The binder covers a mixed surface of strands and loops on a cupin from Eubacteriales, possibly one domain of a larger protein. Exposed hydrophobic side chains lie among threonines and charged residues here, and the target's C-terminus forms part of the site.

Target sequence: MIEKYFYNGEDFSVAMQYENWKIGLLRYSERFSKFDRLERHLLTDEAFILLDGTATLYTDTEVVEMEKCVVYNIKKAGWHHITVSKDATVMVVENSNTCDENTEIKFI

The starting design, a 91-residue helical minibinder: GMSFQDYLASLPPEKRKAYGVMLLAGLRAADKMEDEEDKEAAKRLIRLMQDKGPENPELIEKVVKELEEERKNGELSIETIKALVELIESN

Folding the sequences together gives this model.
């Protein structure tokens, strides 16, 4: 049986989770409209894959204009933020253990 | 209106890169400042560059060029940051 999971809304949602990993779909929202914060996940790497539109990844030391269908991995505890175009879709893969208690945010 | 990321996508690659690099340079400058008022001015510049880029691209292009020239000579000075905030807010 082939299962299908969809997220066609704004912002970010986990589309599927299995055991130690989850896949999210990230789209435009106020949160992803500009470089106004950095966040980090203390217990997981986080992979970003641009599927459509445009996106820019920021860390505390780097800025990268994403290329479509390339895997960009943010190492555990790395400060980062992403900004996306209004038509963008970004796939996000990370460990299922991510939650508010192990995520830090600093606003600019 | 045009989002910040859509505006960036409209720029030539070298200008997109310069824009991003200058935003990070501003954040790094803010992190090194001990005076809270100076730190806020640097953060304000970062926010204004993004908010005003789509609305007044020629002005913000000048701002990015000024920041690039200043950075060639070392760290961004608080005097330059405050002058550029004033320039953006007055236009």
């Amino acid at each position: 049986m082939i299962e299908k999971y969809f997220y066609n809304g704004e912002d970010f949602s986990v589309a599927m989770q299995y055991e130690n990993w989850k896949i999210g779909l990230l789209r435009y929202s106020e949160r992803f409209s500009k470089f106004d914060r950095l966040e980090r996940h203390l217990l997981t790497d986080e992979a970003f894959i641009l599927l459509d539109g445009t996106a820019t990844l920021y860390t505390d030391t780097e800025v990268v204009e994403m290329e479509k269908c390339v895997v960009y991995n943010i190492k555990k505890a790395g400060w980062h933020h992403i900004t996306v175009s209004k038509d963008a879709t970004v796939m996000v893969v990370e460990n299922s253990n991510t939650c508010d208690e192990n995520t830090e945010i600093k606003f600019i | 209106g045009m989002s910040f990321q859509d505006y960036l996508a409209s720029l030539p690659p070298e200008k997109r890169k310069a824009y991003g690099v200058m935003l990070l340079a501003g954040l790094r400058a803010a992190d090194k400042m001990e005076d809270e008022e100076d730190k806020e001015a640097a953060k304000r510049l970062i926010r204004l560059m993004q908010d005003k880029g789509p609305e007044n691209p020629e002005l913000i292009e000048k701002v990015v060029k000024e920041l690039e020239e200043e950075r060639k000579n070392g760290e961004l000075s608080i005097e330059t940051i405050k002058a550029l905030v004033e320039l953006i807010e007055s236009n």

All structures are modeled, and every outcome is a prediction from those models rather than a measurement.

At the start, the binder's first helix sets Q5 against the target strands bearing T56 and T83. The second helix lays L24 over target T61, E62 and V63, and L27 against target F35 and I108. The third meets target K34, F35 and I108. Each round makes replacements in the best design so far, the incumbent, and is compared with it.

Round 1 combines K43P and D51N in the third helix. Binder K43 rests against target I108, and binder D51 forms a salt bridge with target K34. The result is a large predicted loss, and the starting design stays. The variant has no reliable binding pose, so its contacts cannot be read. Proline may disrupt the helix, while asparagine removes the charge that pairs with the lysine; either could be responsible.

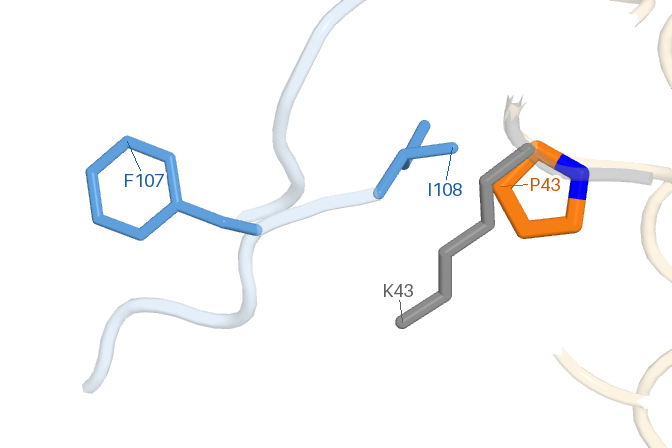
K43P near target F107 and I108, with the old side chain in gray, the new one in orange and target residues in blue. Here and below, any dashes link polar atoms that lie close in one sampled model; the text follows the consensus of the predictions, so the two can differ.

Round 2 tries G20A in the second helix, where the glycine only grazes target V63. Predicted affinity is far lower, and the replacement is dropped. The alanine sits against V63, which might look like a useful hydrophobic contact. The helix probably passes so close to the target here that even a methyl group disturbs its seating.

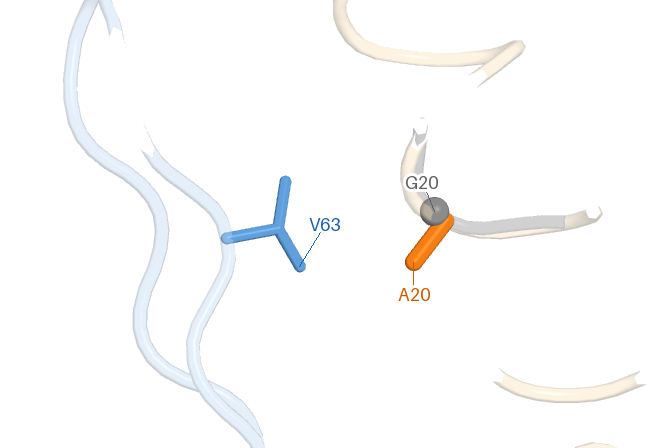
G20A beside target V63.

Round 3 pairs Q5F with I46Y. Binder Q5 lies along target A55, T83, V84 and S85 and hydrogen-bonds to T56 and T83, while binder I46 touches target I108. The pair ranks far worse and is discarded. No dependable pose emerges. Phenylalanine cannot supply the glutamine's hydrogen bonds, and tyrosine may crowd the target's terminus, but the two effects cannot be separated.

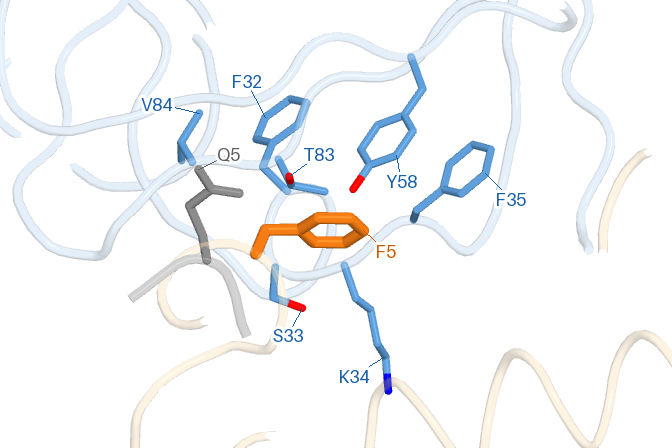
Q5F, laid onto the earlier design's pose, with target F35, Y58, T83 and V84 among the residues drawn.

Round 4 brings L8V and L23I. Both leucines make light contact, L8 in the first helix with target T56 and Y58, and L23 in the second with target F35 and Y58. These replacements are expected to hurt, so the incumbent holds. V8 keeps no consistent contact, although I23 settles against target F35 and binder A9 meets target T54. Both new side chains are beta-branched and suit helices less well than leucine, which may outweigh the added contacts.

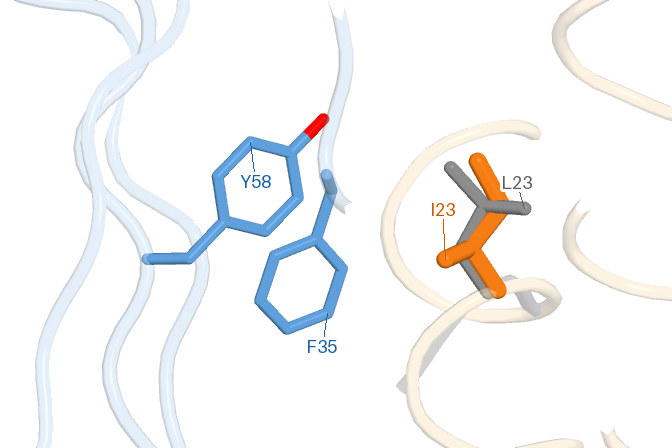
L23I with target F35 and Y58.

Round 5 tests R16Q. This second-helix arginine lies against target E65 and forms a salt bridge with it. Predicted affinity is essentially unchanged, and arginine is retained. Glutamine still touches E65 without the charge pairing, and binder A9 gains contact with target T54. The salt bridge seems to contribute little, perhaps because water competes for both charges.

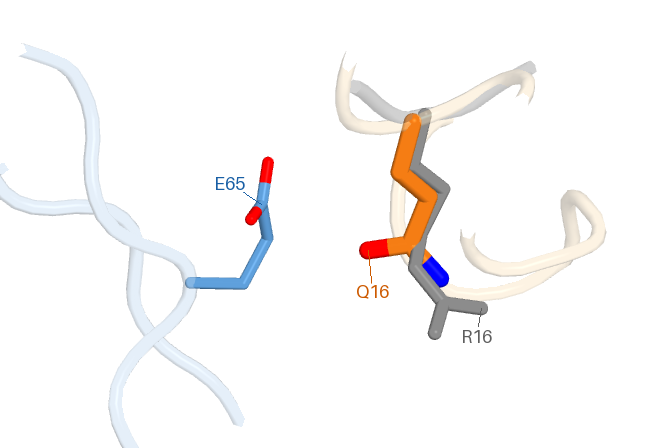
R16Q next to target E65.

Round 6 makes R47F and Q50I in the third helix. Binder R47 hydrogen-bonds to the backbone of target I108; binder Q50 leans on target F35 and hydrogen-bonds to its backbone. The variant is expected to reduce affinity sharply and is set aside. Its placement on the target is uncertain. Neither new side chain can hydrogen-bond, so a plausible cost is leaving the target's loop backbone without partners.

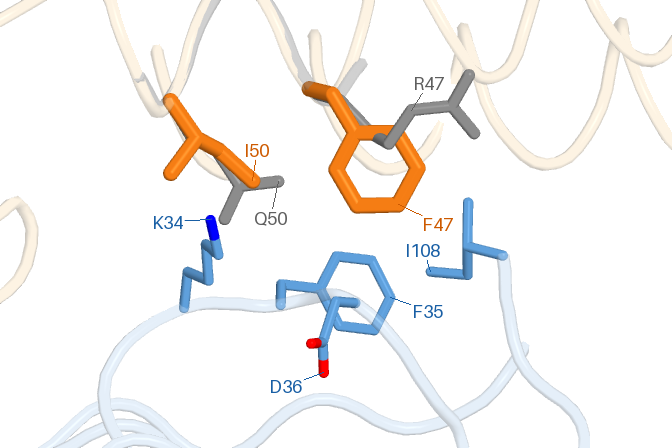
R47F and Q50I, laid onto the earlier design's pose, near target K34, F35, D36 and I108.

Round 7 takes Q50I with F4M. Binder F4, in the first helix, rests on target K34, beside the F35 that binder Q50 engages. A large predicted loss follows, leaving the incumbent in place. Again the model finds no trustworthy pose. Q50I is common to this round and the last, which casts suspicion on losing the glutamine, though neither round isolates it.

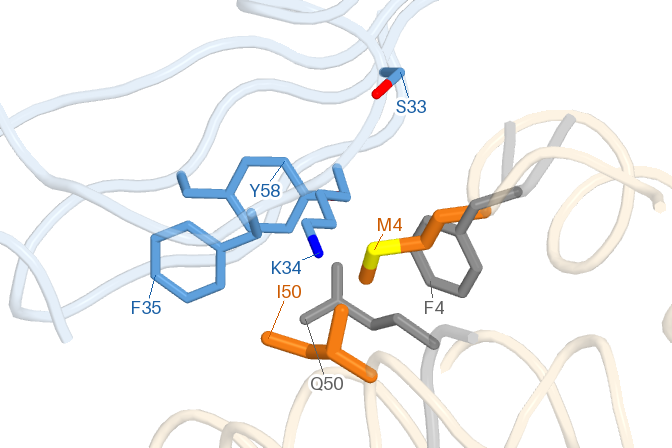
F4M and Q50I with target S33, K34, F35 and Y58.

Round 8 introduces L27Y in the second helix, where leucine contacts target F35 and I108. The variant ranks better and becomes the incumbent. Tyrosine keeps both contacts, reaches target L38 and hydrogen-bonds to target K106. It likely suits this spot because its ring covers more of the hydrophobic patch while its hydroxyl finds a polar partner at the rim. Elsewhere, binder D6 gains a hydrogen bond to the backbone of target K86, and binder A9 meets target T54. Binder R16 loses its salt bridge, and binder R47 its backbone hydrogen bond.

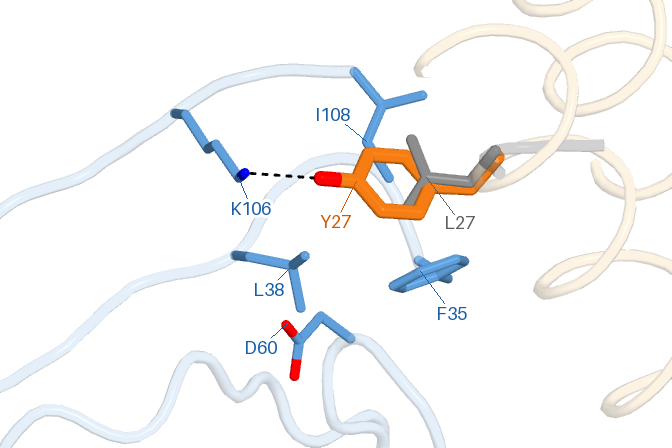
L27Y among target F35, L38, D60, K106 and I108.

Round 9 joins L8F to G20A. In the incumbent, binder L8 brushes target T56, and binder G20 brushes target Y58 and V63. Predicted affinity is lower, and the pair is not kept. F8 only skims target T56 and E65, A20 presses on V63, and the salt bridge from binder R16 to E65 returns. Given round 2, alanine is the likelier culprit, and the effect of phenylalanine remains open.

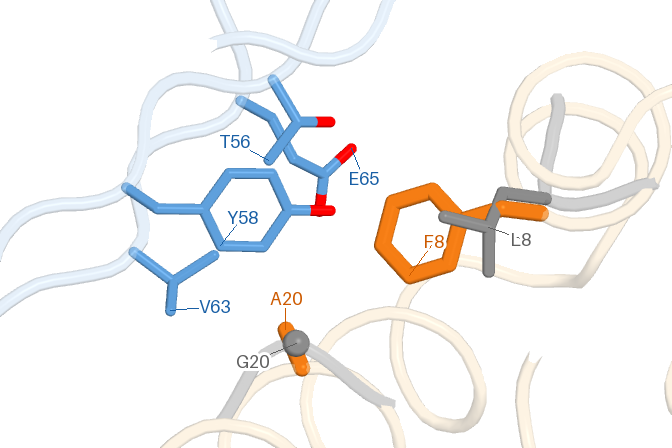
L8F and G20A with target T56, Y58, V63 and E65.

Round 10 applies D6G and R28Y. Binder D6, in the first helix, hydrogen-bonds to the backbone of target K86 but sits near the like-charged target D87. Binder R28, in the second, hydrogen-bonds to the backbone of target D60. Together the replacements are expected to hurt badly, so both are dropped. G6 has no lasting contact, whereas Y28 keeps the backbone bond and also lies against D60. Binder L24 gains contact with target V63. Glycine may cost more, through a lost hydrogen bond and a looser helix, than it saves in charge repulsion.

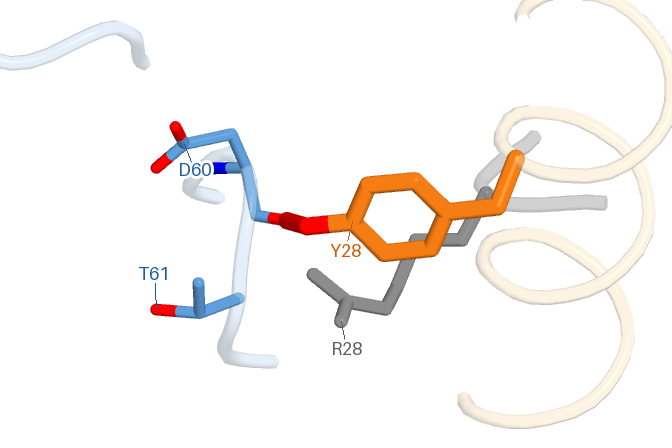
R28Y beside target D60 and T61.

Round 11 combines L8F with R47H. Binder L8 has only a faint contact with target T56, as does binder R47 with target I108. This is a predicted gain, and both replacements enter the incumbent. F8 rests against target E65. H47 hydrogen-bonds to target K34 and the backbone of I108, and lies against D36. Binder Q5 adds a hydrogen bond to target T54, binder R16 regains its salt bridge, and binder L24 meets target V63. Histidine's compact polar ring appears suited to linking the target's loop and terminus, though the credit belongs to the pair.

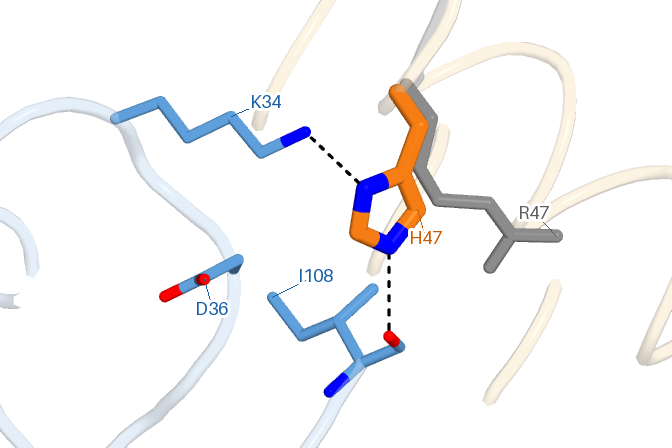
R47H with target K34, D36 and I108.

Round 12 tries L23F and Y27M. Binder L23 lightly touches target F35 and Y58, while binder Y27 contacts target F35, L38, D60 and I108 and hydrogen-bonds to K106. The variant ranks worse, and the incumbent stands. F23 makes fuller contact with F35 and Y58, but M27 retains only F35 and I108, much like the original leucine. Binder I46 gains target I108, and binder L24 loses target D60. Giving up the tyrosine's reach and hydroxyl is the likely cost, consistent with round 8.

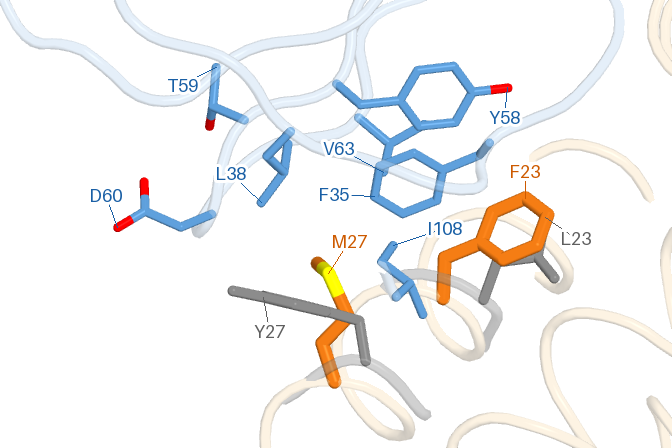
L23F and Y27M with target F35, L38, Y58, D60 and I108 among the residues drawn.

Round 13 makes V21Q and K43Y. Binder V21, in the second helix, has no regular contact with the target, and binder K43 lies on target I108. The pair is expected to enhance affinity and is carried forward. Q21 just reaches target V63, and Y43 takes over the contact with I108. Binder D31 now forms a salt bridge with target K106, while binder L24 loses target D60. An aromatic ring may cover the isoleucine better than lysine does, but neither replacement is tested alone.

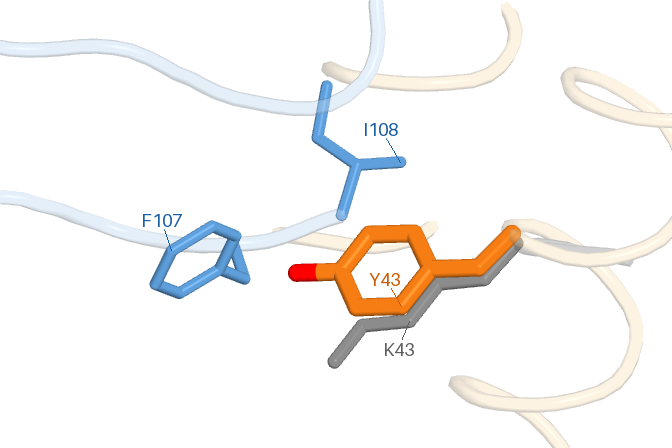
K43Y near target F107 and I108.

Round 14 tests D31E, lengthening the second-helix acid that pairs with target K106. The ranking is about level, so aspartate stays. Glutamate makes the same salt bridge, suggesting that the flexible lysine can accommodate either length.

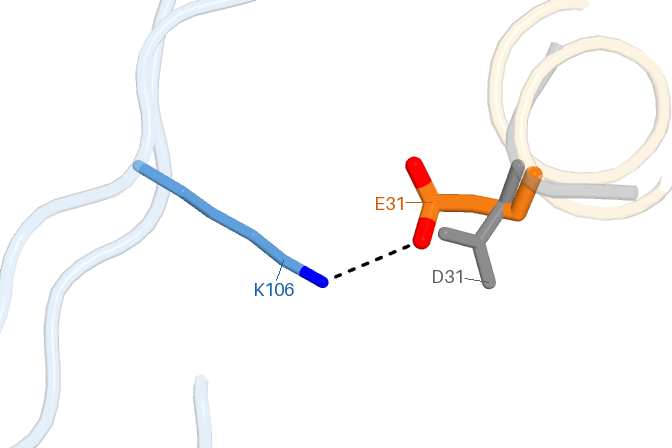
D31E with target K106.

Round 15 pairs F4H with Q50N. Binder F4 now grazes target S33 and Y58; binder Q50 lies against target K34 and F35 and hydrogen-bonds to the F35 backbone. Predicted affinity is much lower, and neither replacement is adopted. H4 contacts K34. N50 keeps K34 and the backbone bond but no longer rests against F35. Binder L24 regains target D60, but binder S3, F8 and D31 lose their contacts with target K86, E65 and K106, respectively. The shorter amide, or the more polar ring at position 4, may shift the whole binder.

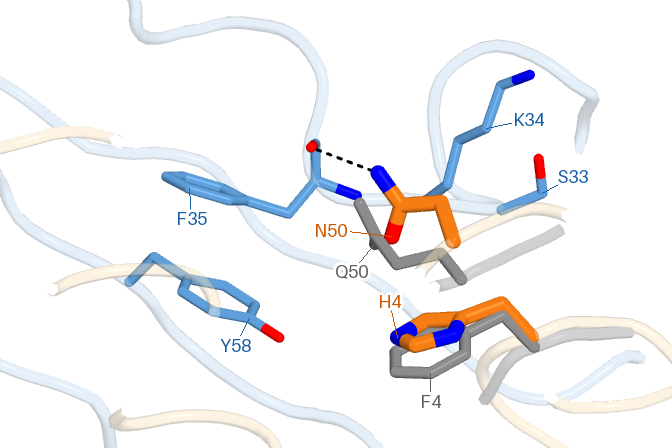
F4H and Q50N with target S33, K34, F35 and Y58.

Round 16 brings D6Y and F8N to the first helix. Binder D6 touches target S85 and hydrogen-bonds to the K86 backbone, still close to D87, and binder F8 rests on target E65. The outcome is a predicted loss, so the incumbent remains. Y6 only skims K86, and N8 makes slight contact with target T56. Binder G1 and S3 lose their hold on K86, and S3 also leaves target Y28. New contacts from binder F4 and Q5 apparently do not compensate for the loosened N-terminus.

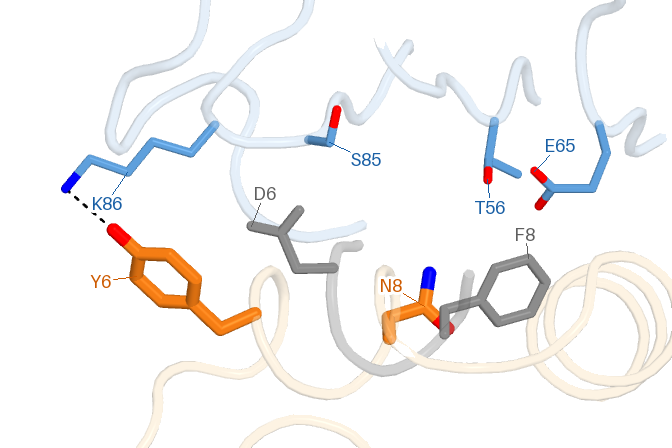
D6Y and F8N with target T56, E65, S85 and K86.

Round 17 applies K17R and R28T in the second helix. Binder K17 brushes target E65, and binder R28 hydrogen-bonds to the backbone of target D60. There is no appreciable predicted gain or loss, and the incumbent is kept. R17 remains marginal, while T28 gives up the hydrogen bond and only grazes D60. That bond therefore looks dispensable, unless the two replacements offset each other.

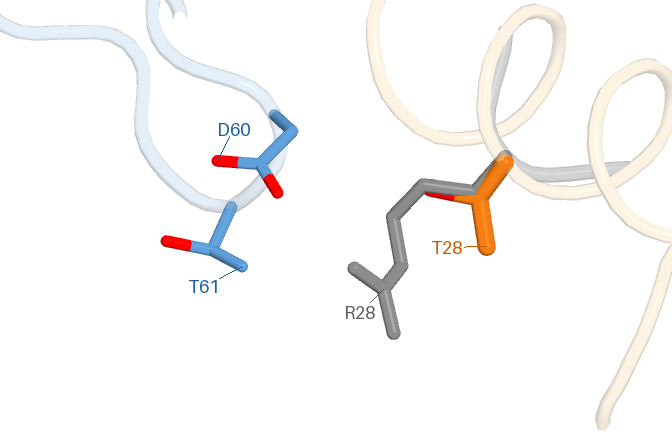
R28T beside target D60 and T61.

The best design overall comes from round 13 and carries L8F, V21Q, L27Y, K43Y and R47H. It ranks far better than the start, and its interface is predicted with confidence.

Final sequence: GMSFQDYFASLPPEKRKAYGQMLLAGYRAADKMEDEEDKEAAYRLIHLMQDKGPENPELIEKVVKELEEERKNGELSIETIKALVELIESN

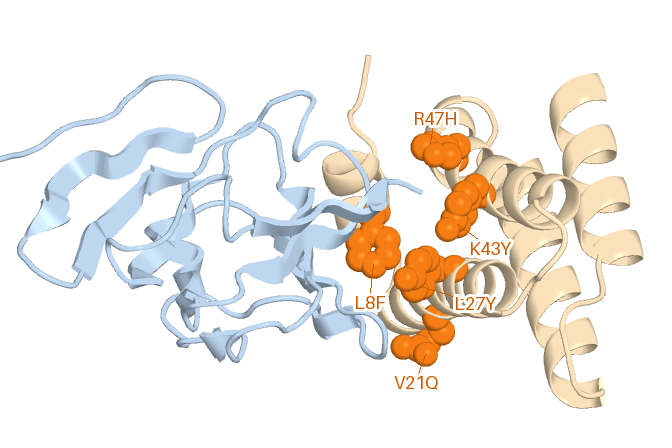
The final complex, with the target in pale blue, the binder in pale orange and side chains that differ from the start as orange spheres.

For this target, the predictions favor covering the hydrophobic patch of F35, L38 and I108 while satisfying the polar groups around it. The clearest evidence is for tyrosine at binder position 27, which spans the patch and hydrogen-bonds to target K106. Paired replacements support tyrosine at binder 43 against target I108, histidine at 47 between target K34 and the I108 backbone, and phenylalanine at 8 against target E65.

The favored design also keeps binder Q5 hydrogen-bonded to target T54, T56 and T83, Q50 against target F35 and its backbone, and D6 at the backbone of target K86. Binder L24 covers target T61 to V63, and D51 pairs with target K34. There appears to be more freedom at binder positions 16, 17 and 28, and either acid serves at 31.

The predictions argue against adding bulk at binder G20, where even alanine is expected to hurt badly. With less certainty, since these replacements come in pairs, they also disfavor proline in the third helix, hydrophobic side chains in place of Q5 or Q50, shortening Q50, and giving up D6.